Student: The target is a polymerase beta nucleotidyltransferase domain-containing protein from Eubacteriales: MVTDLRLNQNIIERVKSESVLLICNAMDKDIRKIILYGSCSRGDFSDDSDIDIALVVACDRMEINKYGDLLAEIATKLAADYLAIVNFVCLPEKEFEERREWYPYYKNIDREGVLLYGRQVL

The starting design is a 64-residue minibinder: NKEEEKKLKEALEALIIIIRIIRRIKKTKDSEKREKYIRLLRHFIEKFREEIAFLPEYIKRNFQ

Folding the sequences together gives this model.
């Protein structure tokens, strides 16, 4: 019983799958990539780690704000269903592509992240 | 009864999430992230309040 309440790889896998489904439904044409990053992508997560998920979106920085409430609702659902704290961050596609080779935050997402949805451009 | 047990189990789960959110609020230096945690916290505090609302009546019924 208590062990079902701790963050573990089974919970992470379920959250990964459910996040892809919910985000694709919610963002439709706007979503370009969904990327797991942070400790869960590296494998060094603890019981109290967030599940960090980056969303590369075909919107500019101002348009992305339209998804704020929707992402909060999805994170709330995942917390209720899996007892897991999911951190969604939206990244404008143009900004991500421009900066991913030199901006430390985007560089880490790009190089350490696990692609959950989308096409990897080489 | 079984419905009351279910509400208590859900209240326990809500409390676990509340504790986890509070820990994150205390540790984070990112103001955007803190705002997201506070929004989650408000939701689960309200959920917890709703789930334990039967307890005063339960106490009257079982300890008189």
């Amino acid at each position: 019983m208590v062990t079902d309440l701790r963050l573990n790889q089974n919970i992470i896998e379920r959250v990964k799958s459910e996040s892809v489904l919910l985000i694709c439904n919610a963002m439709d044409k706007d979503i370009r990539k969904i990327i797991l990053y942070g400790s869960c992508s590296r494998g060094d997560f603890s019981d109290d780690s967030d599940i960090d998920i980056a969303l590369v979106v075909a919107c500019d920085r101002m348009e992305i704000n339209k998804y704020g409430d929707l992402l909060a609702e999805i994170a709330t659902k995942l917390a209720a269903d899996y007892l897991a704290i999911v951190n969604f961050v939206c990244l404008p596609e143009k900004e991500f592509e421009e900066r991913r080779e030199w901006y430390p935050y985007y560089k880490n997402i790009d190089r350490e992240g696990v692609l959950l949805y989308g096409r990897q451009v080489l | 009864n079984k419905e009351e047990e279910k509400k208590l189990k859900e209240a326990l789960e809500a409390l676990i999430i509340i504790i986890r959110i509070i820990r994150r609020i205390k540790k984070t230096k990112d103001s955007e992230k803190r705002e997201k945690y506070i929004r989650l916290l408000r939701h689960f505090i309200e959920k917890f309040r709703e789930e334990i609302a039967f307890l005063p009546e339960y106490i009257k019924r079982n300890f008189q």

Where do they meet?

Tutor: The site includes a target helix running through D69, A72, T76 and A80, a strand carrying I85 to F88, and loops bearing L5, L83 and the acidic D48 and D50. The binder presents two helices, with I17, R20 and R24 on the first and K36, Y37, L40 and F44 on the second. Every structure and effect here comes from comparing computed models, not from measurement.

Student: Does R24Y reduce binding to the target?

Tutor: Yes, the prediction drops sharply. The binder's R24 forms a salt bridge with target D50, hydrogen-bonds to the backbone of D48 and S49, and rests against I85. With tyrosine, no reliable bound arrangement emerges. That acidic loop probably needs arginine's positive charge and flexible reach.

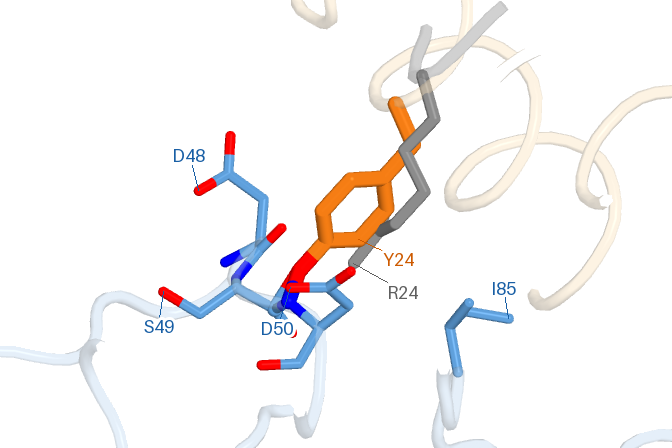
R24Y beside target D48, S49, D50 and I85, with the old side chain gray, the new one orange and target residues blue. In every panel, a dashed line is a polar contact in that particular model; the text goes by what most predictions agree on, which may be fewer bonds.

Student: If I17M/K33Y/F44W were built, would it beat the parent sequence?

Tutor: Probably not; it would fall far short. In the parent, I17 touches target L83, K33 touches N87, and F44 lies across T76, A79 and A80. The variant has no dependable placement. The larger rings might crowd the interface, but these mutations arrive together, so none can be singled out.

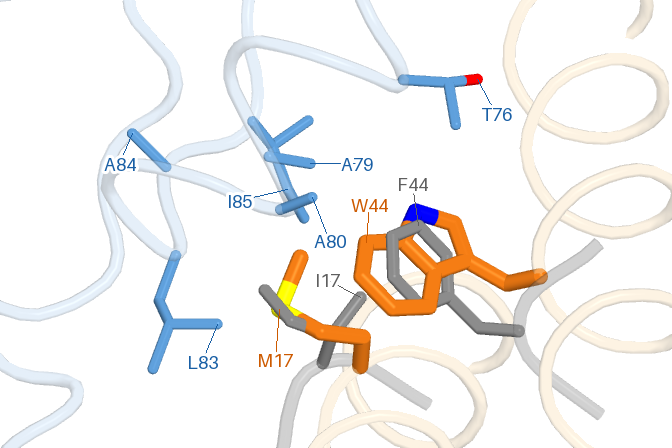
F44W and I17M near target T76, A79, A80 and L83 to I85.

Student: In the model, does I52L tighten or loosen the complex?

Tutor: Neither; the modelled complex is about as strong as before. Position 52 on the binder's second helix makes no lasting target contact with either side chain, which fits an uneventful swap between similar residues. The parent sequence stays.

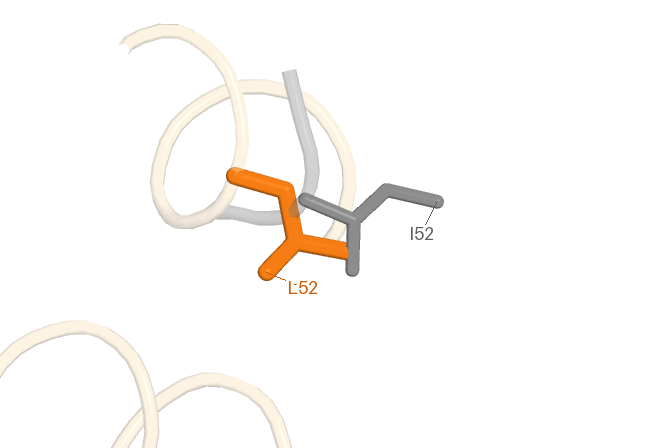
I52L, with no target residue close enough to be drawn.

Student: Does I17M alone do anything to binding?

Tutor: Yes, it strengthens predicted binding, and this variant becomes the parent sequence. Isoleucine touches only target L83, while methionine also reaches A79 and I85, though the binder's F44 loses contact with T76. A longer, unbranched chain seems to fit this hydrophobic patch better. It also suggests that the earlier triple variant suffers from K33Y, F44W or the combination.

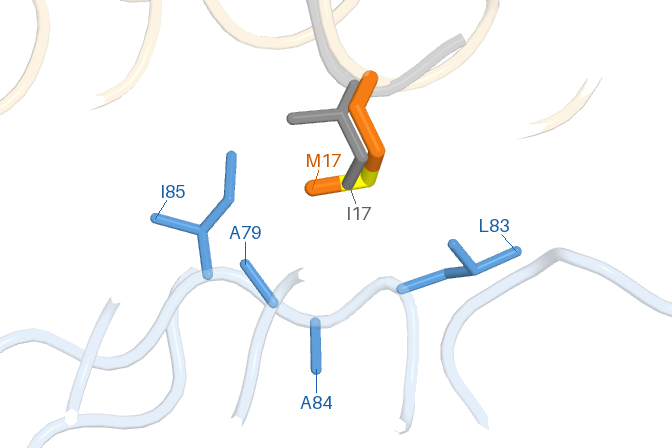
I17M beside target A79, L83, A84 and I85.

Student: Does L40Q weaken binding?

Tutor: Yes, by a large predicted margin. L40, on the binder's second helix, nestles against target T76, A79 and I85. Glutamine only grazes those residues, along with A75 and V86. Its polar amide is probably a poor match for this largely nonpolar surface, and new salt bridges from the binder's R20 and R24 to target D48 do not compensate.

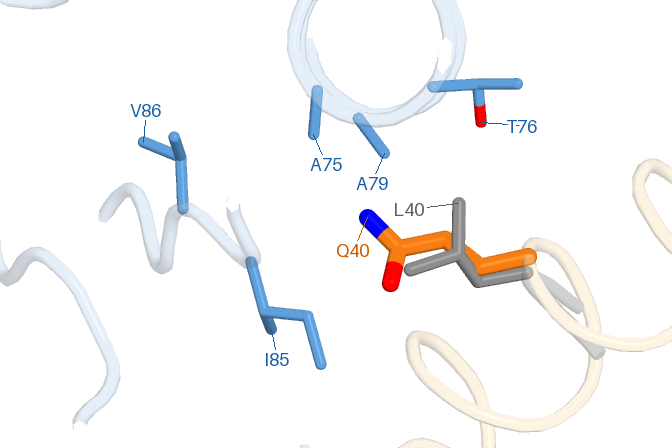
L40Q among target A75, T76, A79, I85 and V86.

Student: Would a K36N variant outdo the parent sequence?

Tutor: Probably not; they would be about even, so K36 stays. The lysine hydrogen-bonds to the backbone of target F88, whereas asparagine makes no persistent contact. Elsewhere, the binder's R20 and R24 gain salt bridges to D48 while some other contacts fade. Either the F88 bond matters little or these shifts offset its loss.

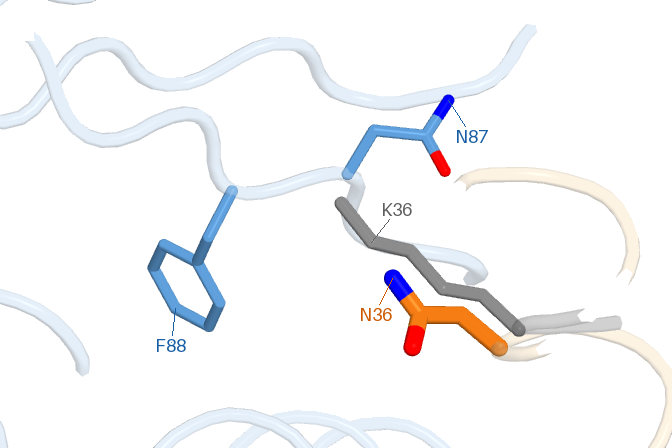
K36N near target N87 and F88.

Student: Does R20M make the modelled complex tighter or looser?

Tutor: Looser. From the binder's first helix, R20 hydrogen-bonds to the backbone of target L5 and L83, linking separate loops. Methionine merely brushes L83. It is long and flexible too, but its side chain cannot donate hydrogen bonds, which likely explains the loss.

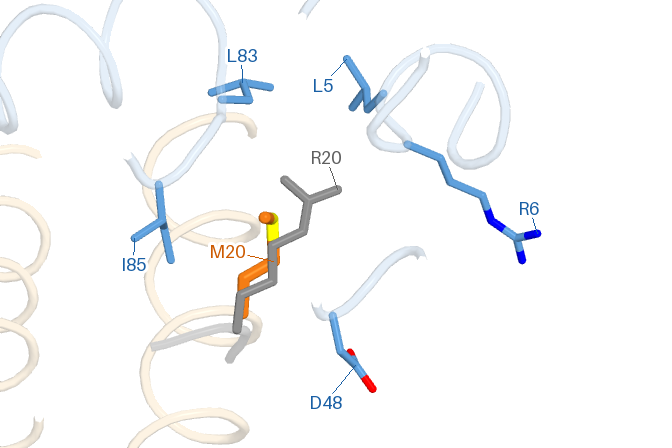
R20M near target L5, R6, D48, L83 and I85.

Student: Does K36E have any effect on binding?

Tutor: Yes, it is predicted to weaken it. Glutamate gives up the bond to target F88 and finds no stable partner. Asparagine loses that bond too, with similar shifts elsewhere and no evident cost, so the likelier problem is the negative charge. This face of the target already carries D50 and D69.

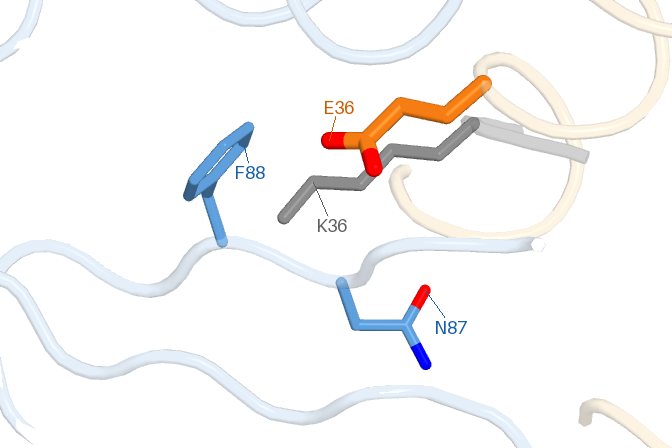
K36E near target N87 and F88.

Student: Does R24E reduce binding?

Tutor: Yes, drastically in the prediction, which no longer settles on a trustworthy complex. Arginine pairs with target D50 and bonds to the loop's backbone, whereas glutamate would bring a negative charge up to D48 and D50. Repulsion is plausible, but neutral tyrosine also fares badly, so losing arginine's interactions may be enough.

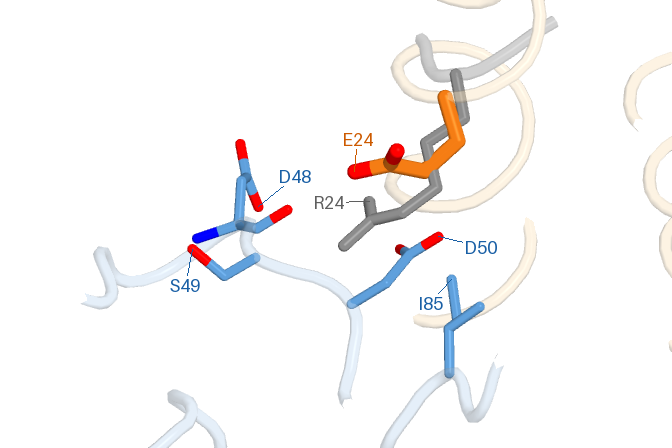
R24E laid onto the earlier design's pose, beside target D48, S49, D50 and I85.

Student: Suppose L40A were made. Would it bind better than the parent sequence?

Tutor: Probably not; it is expected to be far weaker. Leucine spans target T76, A79 and I85, while alanine only skims T76, and the binder's K36 also loses its bond to F88. Taken with glutamine, this suggests that position 40 needs both nonpolar character and enough bulk to fill the space.

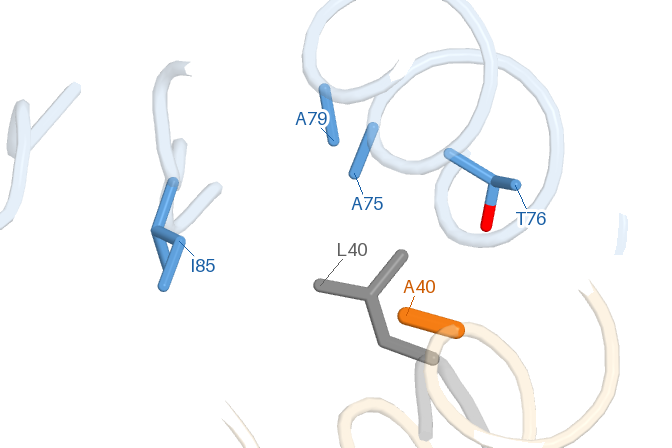
L40A facing target A75, T76, A79 and I85.

Student: In the model, does M17A tighten or loosen the complex?

Tutor: It loosens it greatly, leaving the binder's position uncertain. Methionine covers target A79, L83 and I85, and a lone methyl group is presumably too short to do so. The predicted order here, methionine over isoleucine over alanine, follows how far each side chain can reach.

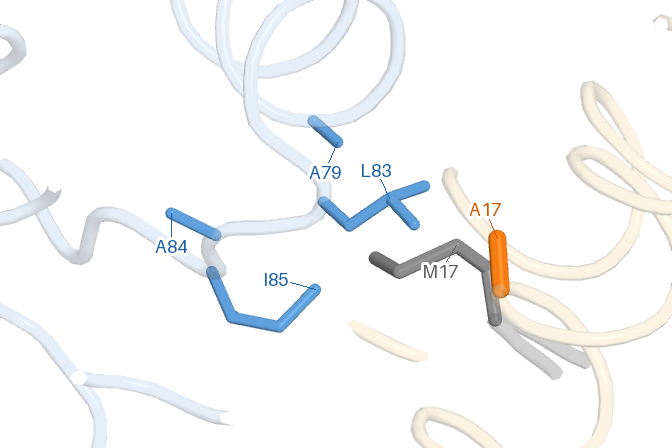
M17A facing target A79, L83, A84 and I85.

Student: What does I21E/L40Q/F44M do to binding, if anything?

Tutor: It weakens predicted binding severely, and no convincing docking remains. In the parent sequence, I21 lightly touches target I85, L40 meets T76, A79 and I85, and F44 covers A79 and A80. L40Q is already very costly alone and could account for much of this, so we learn little about the other mutations.

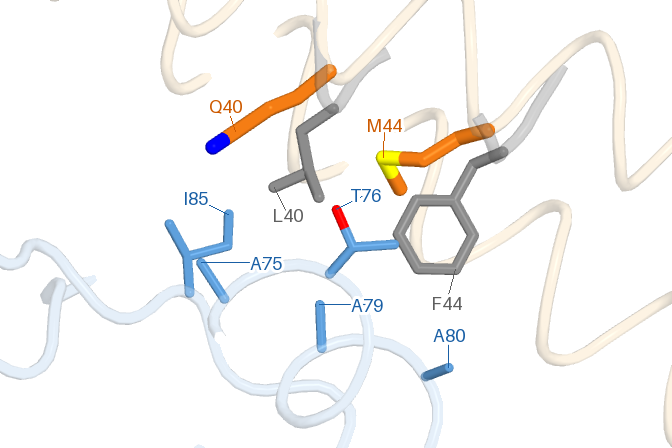
L40Q and F44M laid onto the earlier design's pose, near target A75, T76, A79, A80 and I85.

Student: Does L40F/I52L/Q64N lower binding?

Tutor: Yes, the computed loss is large. Phenylalanine keeps contact with target T76 and I85 but trades A79 for A75. Binder positions 52 and 64 have no regular target contact before or after, and I52L is neutral in the starting design. That makes a poorly fitting ring the main suspect, although L40F is not isolated here.

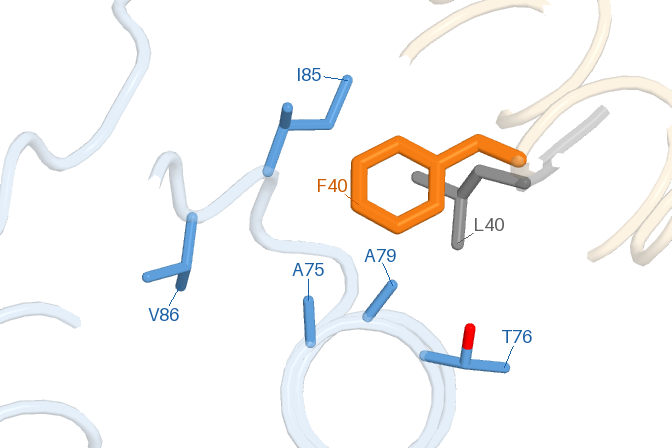
L40F among target A75, T76, A79, I85 and V86.

Student: Would R20W, if built, beat the parent sequence?

Tutor: Probably not; it would trail by a long way. Tryptophan lies against target L5 and L83, the same residues arginine engages, but makes no hydrogen bonds to their backbone. As with methionine, nonpolar contact seems unable to replace those bonds, and the rigid ring may be harder to accommodate.

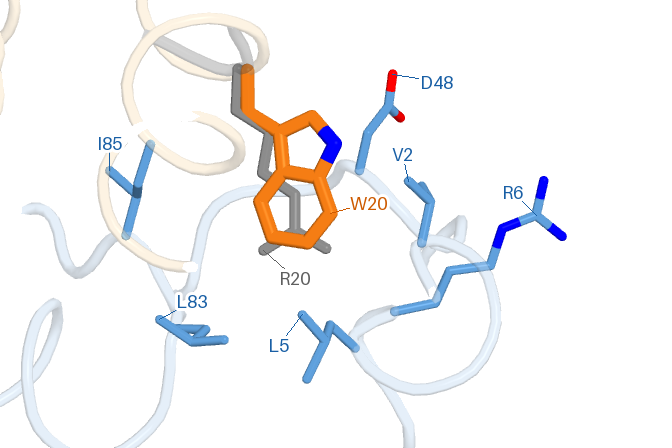
R20W near target V2, L5, R6, D48, L83 and I85.

Student: Does F48H, on the binder, tighten or loosen the modelled complex?

Tutor: It tightens it, and the parent sequence now carries I17M/F48H. Phenylalanine has no consistent target contact, and histidine only brushes T76 and A80. Elsewhere, the binder's R24 gains a salt bridge to target D48 and R39 bonds to the backbone of G68, while the R24–S49, L40–I85 and H43–T76 contacts disappear. The binder may sit a little differently, but the contacts do not clearly explain the gain.

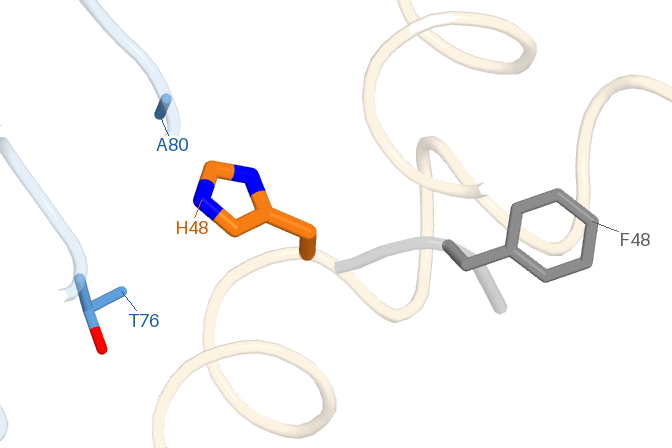
F48H near target T76 and A80, with the old binder laid onto the new pose.

Student: Does R20D change binding at all?

Tutor: Yes, it is predicted to weaken it greatly. Aspartate loses the backbone bonds to target L5 and L83 and only grazes I85. The binder's R24 also loses its salt bridge to D48, although K33 gains one with D50. Like methionine and tryptophan, aspartate fails to reproduce arginine's bonds, and its charge probably sits badly near target D48.

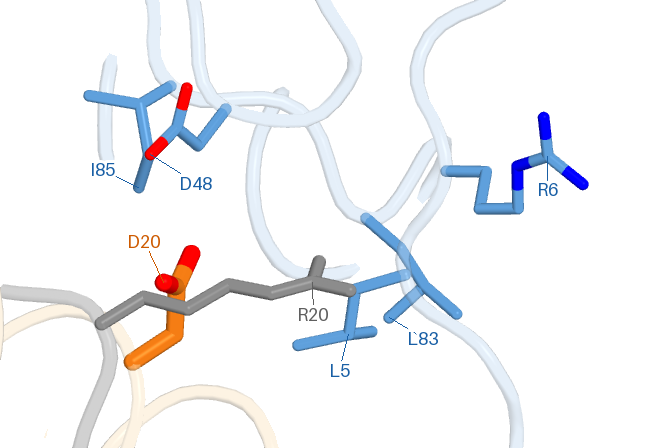
R20D near target L5, R6, D48, L83 and I85.

Student: Does H43T/E46R/A53E reduce binding?

Tutor: No, it increases predicted binding, and these mutations are kept. On the second helix, H43 hydrogen-bonds to target D69 and touches A72 and E73; threonine lets go of D69 but sits against A72, E73 and T76. E46 has no settled contact, whereas R46 just reaches E73, and the binder's K47 gains a salt bridge there. Position 53 stays out of contact. Better charge matching around E73 may help, but no single mutation can take the credit.

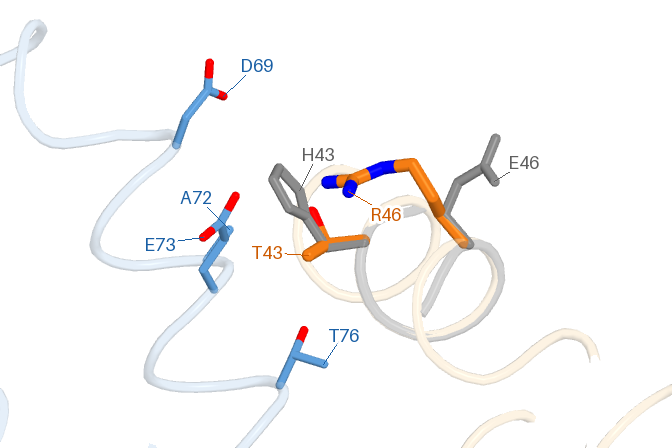
H43T and E46R near target D69, A72, E73 and T76.

Student: Which design comes out best overall?

Tutor: That last variant, carrying I17M/H43T/E46R/F48H/A53E. Its interface is modelled with confidence, and its predicted binding is far better than the starting design's.

The final sequence is: NKEEEKKLKEALEALIMIIRIIRRIKKTKDSEKREKYIRLLRTFIRKHREEIEFLPEYIKRNFQ

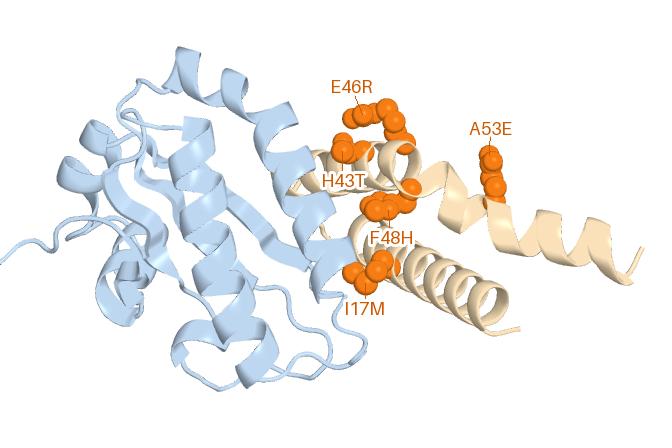
The whole final complex, with the target pale blue, the binder pale orange and side chains that differ from the start as orange spheres.

Student: So what does this target want from a binder?

Tutor: The predictions favor a well-fitted hydrophobic center flanked by positive charges. Binder position 17 prefers methionine, reaching across target A79, L83 and I85, and position 40 prefers leucine against the helix at T76. F44 covers the neighboring surface, though it is never varied alone.

They also favor arginine at 20, for the backbone of target L5 and L83, and at 24, for the acidic D48 to D50 loop. Along the target helix, the binder's R39 and K47 pair with D69 and E73. Histidine is preferred to phenylalanine at binder position 48, and T43, R46 and E53 are supported only as a set.

Asparagine at 36 and leucine at 52 appear tolerated. The changes to avoid, by these predictions, are acidic residues at 20, 24 or 36, nonpolar or aromatic substitutes for the key arginines, alanine at 17 or 40, and glutamine or probably phenylalanine at 40.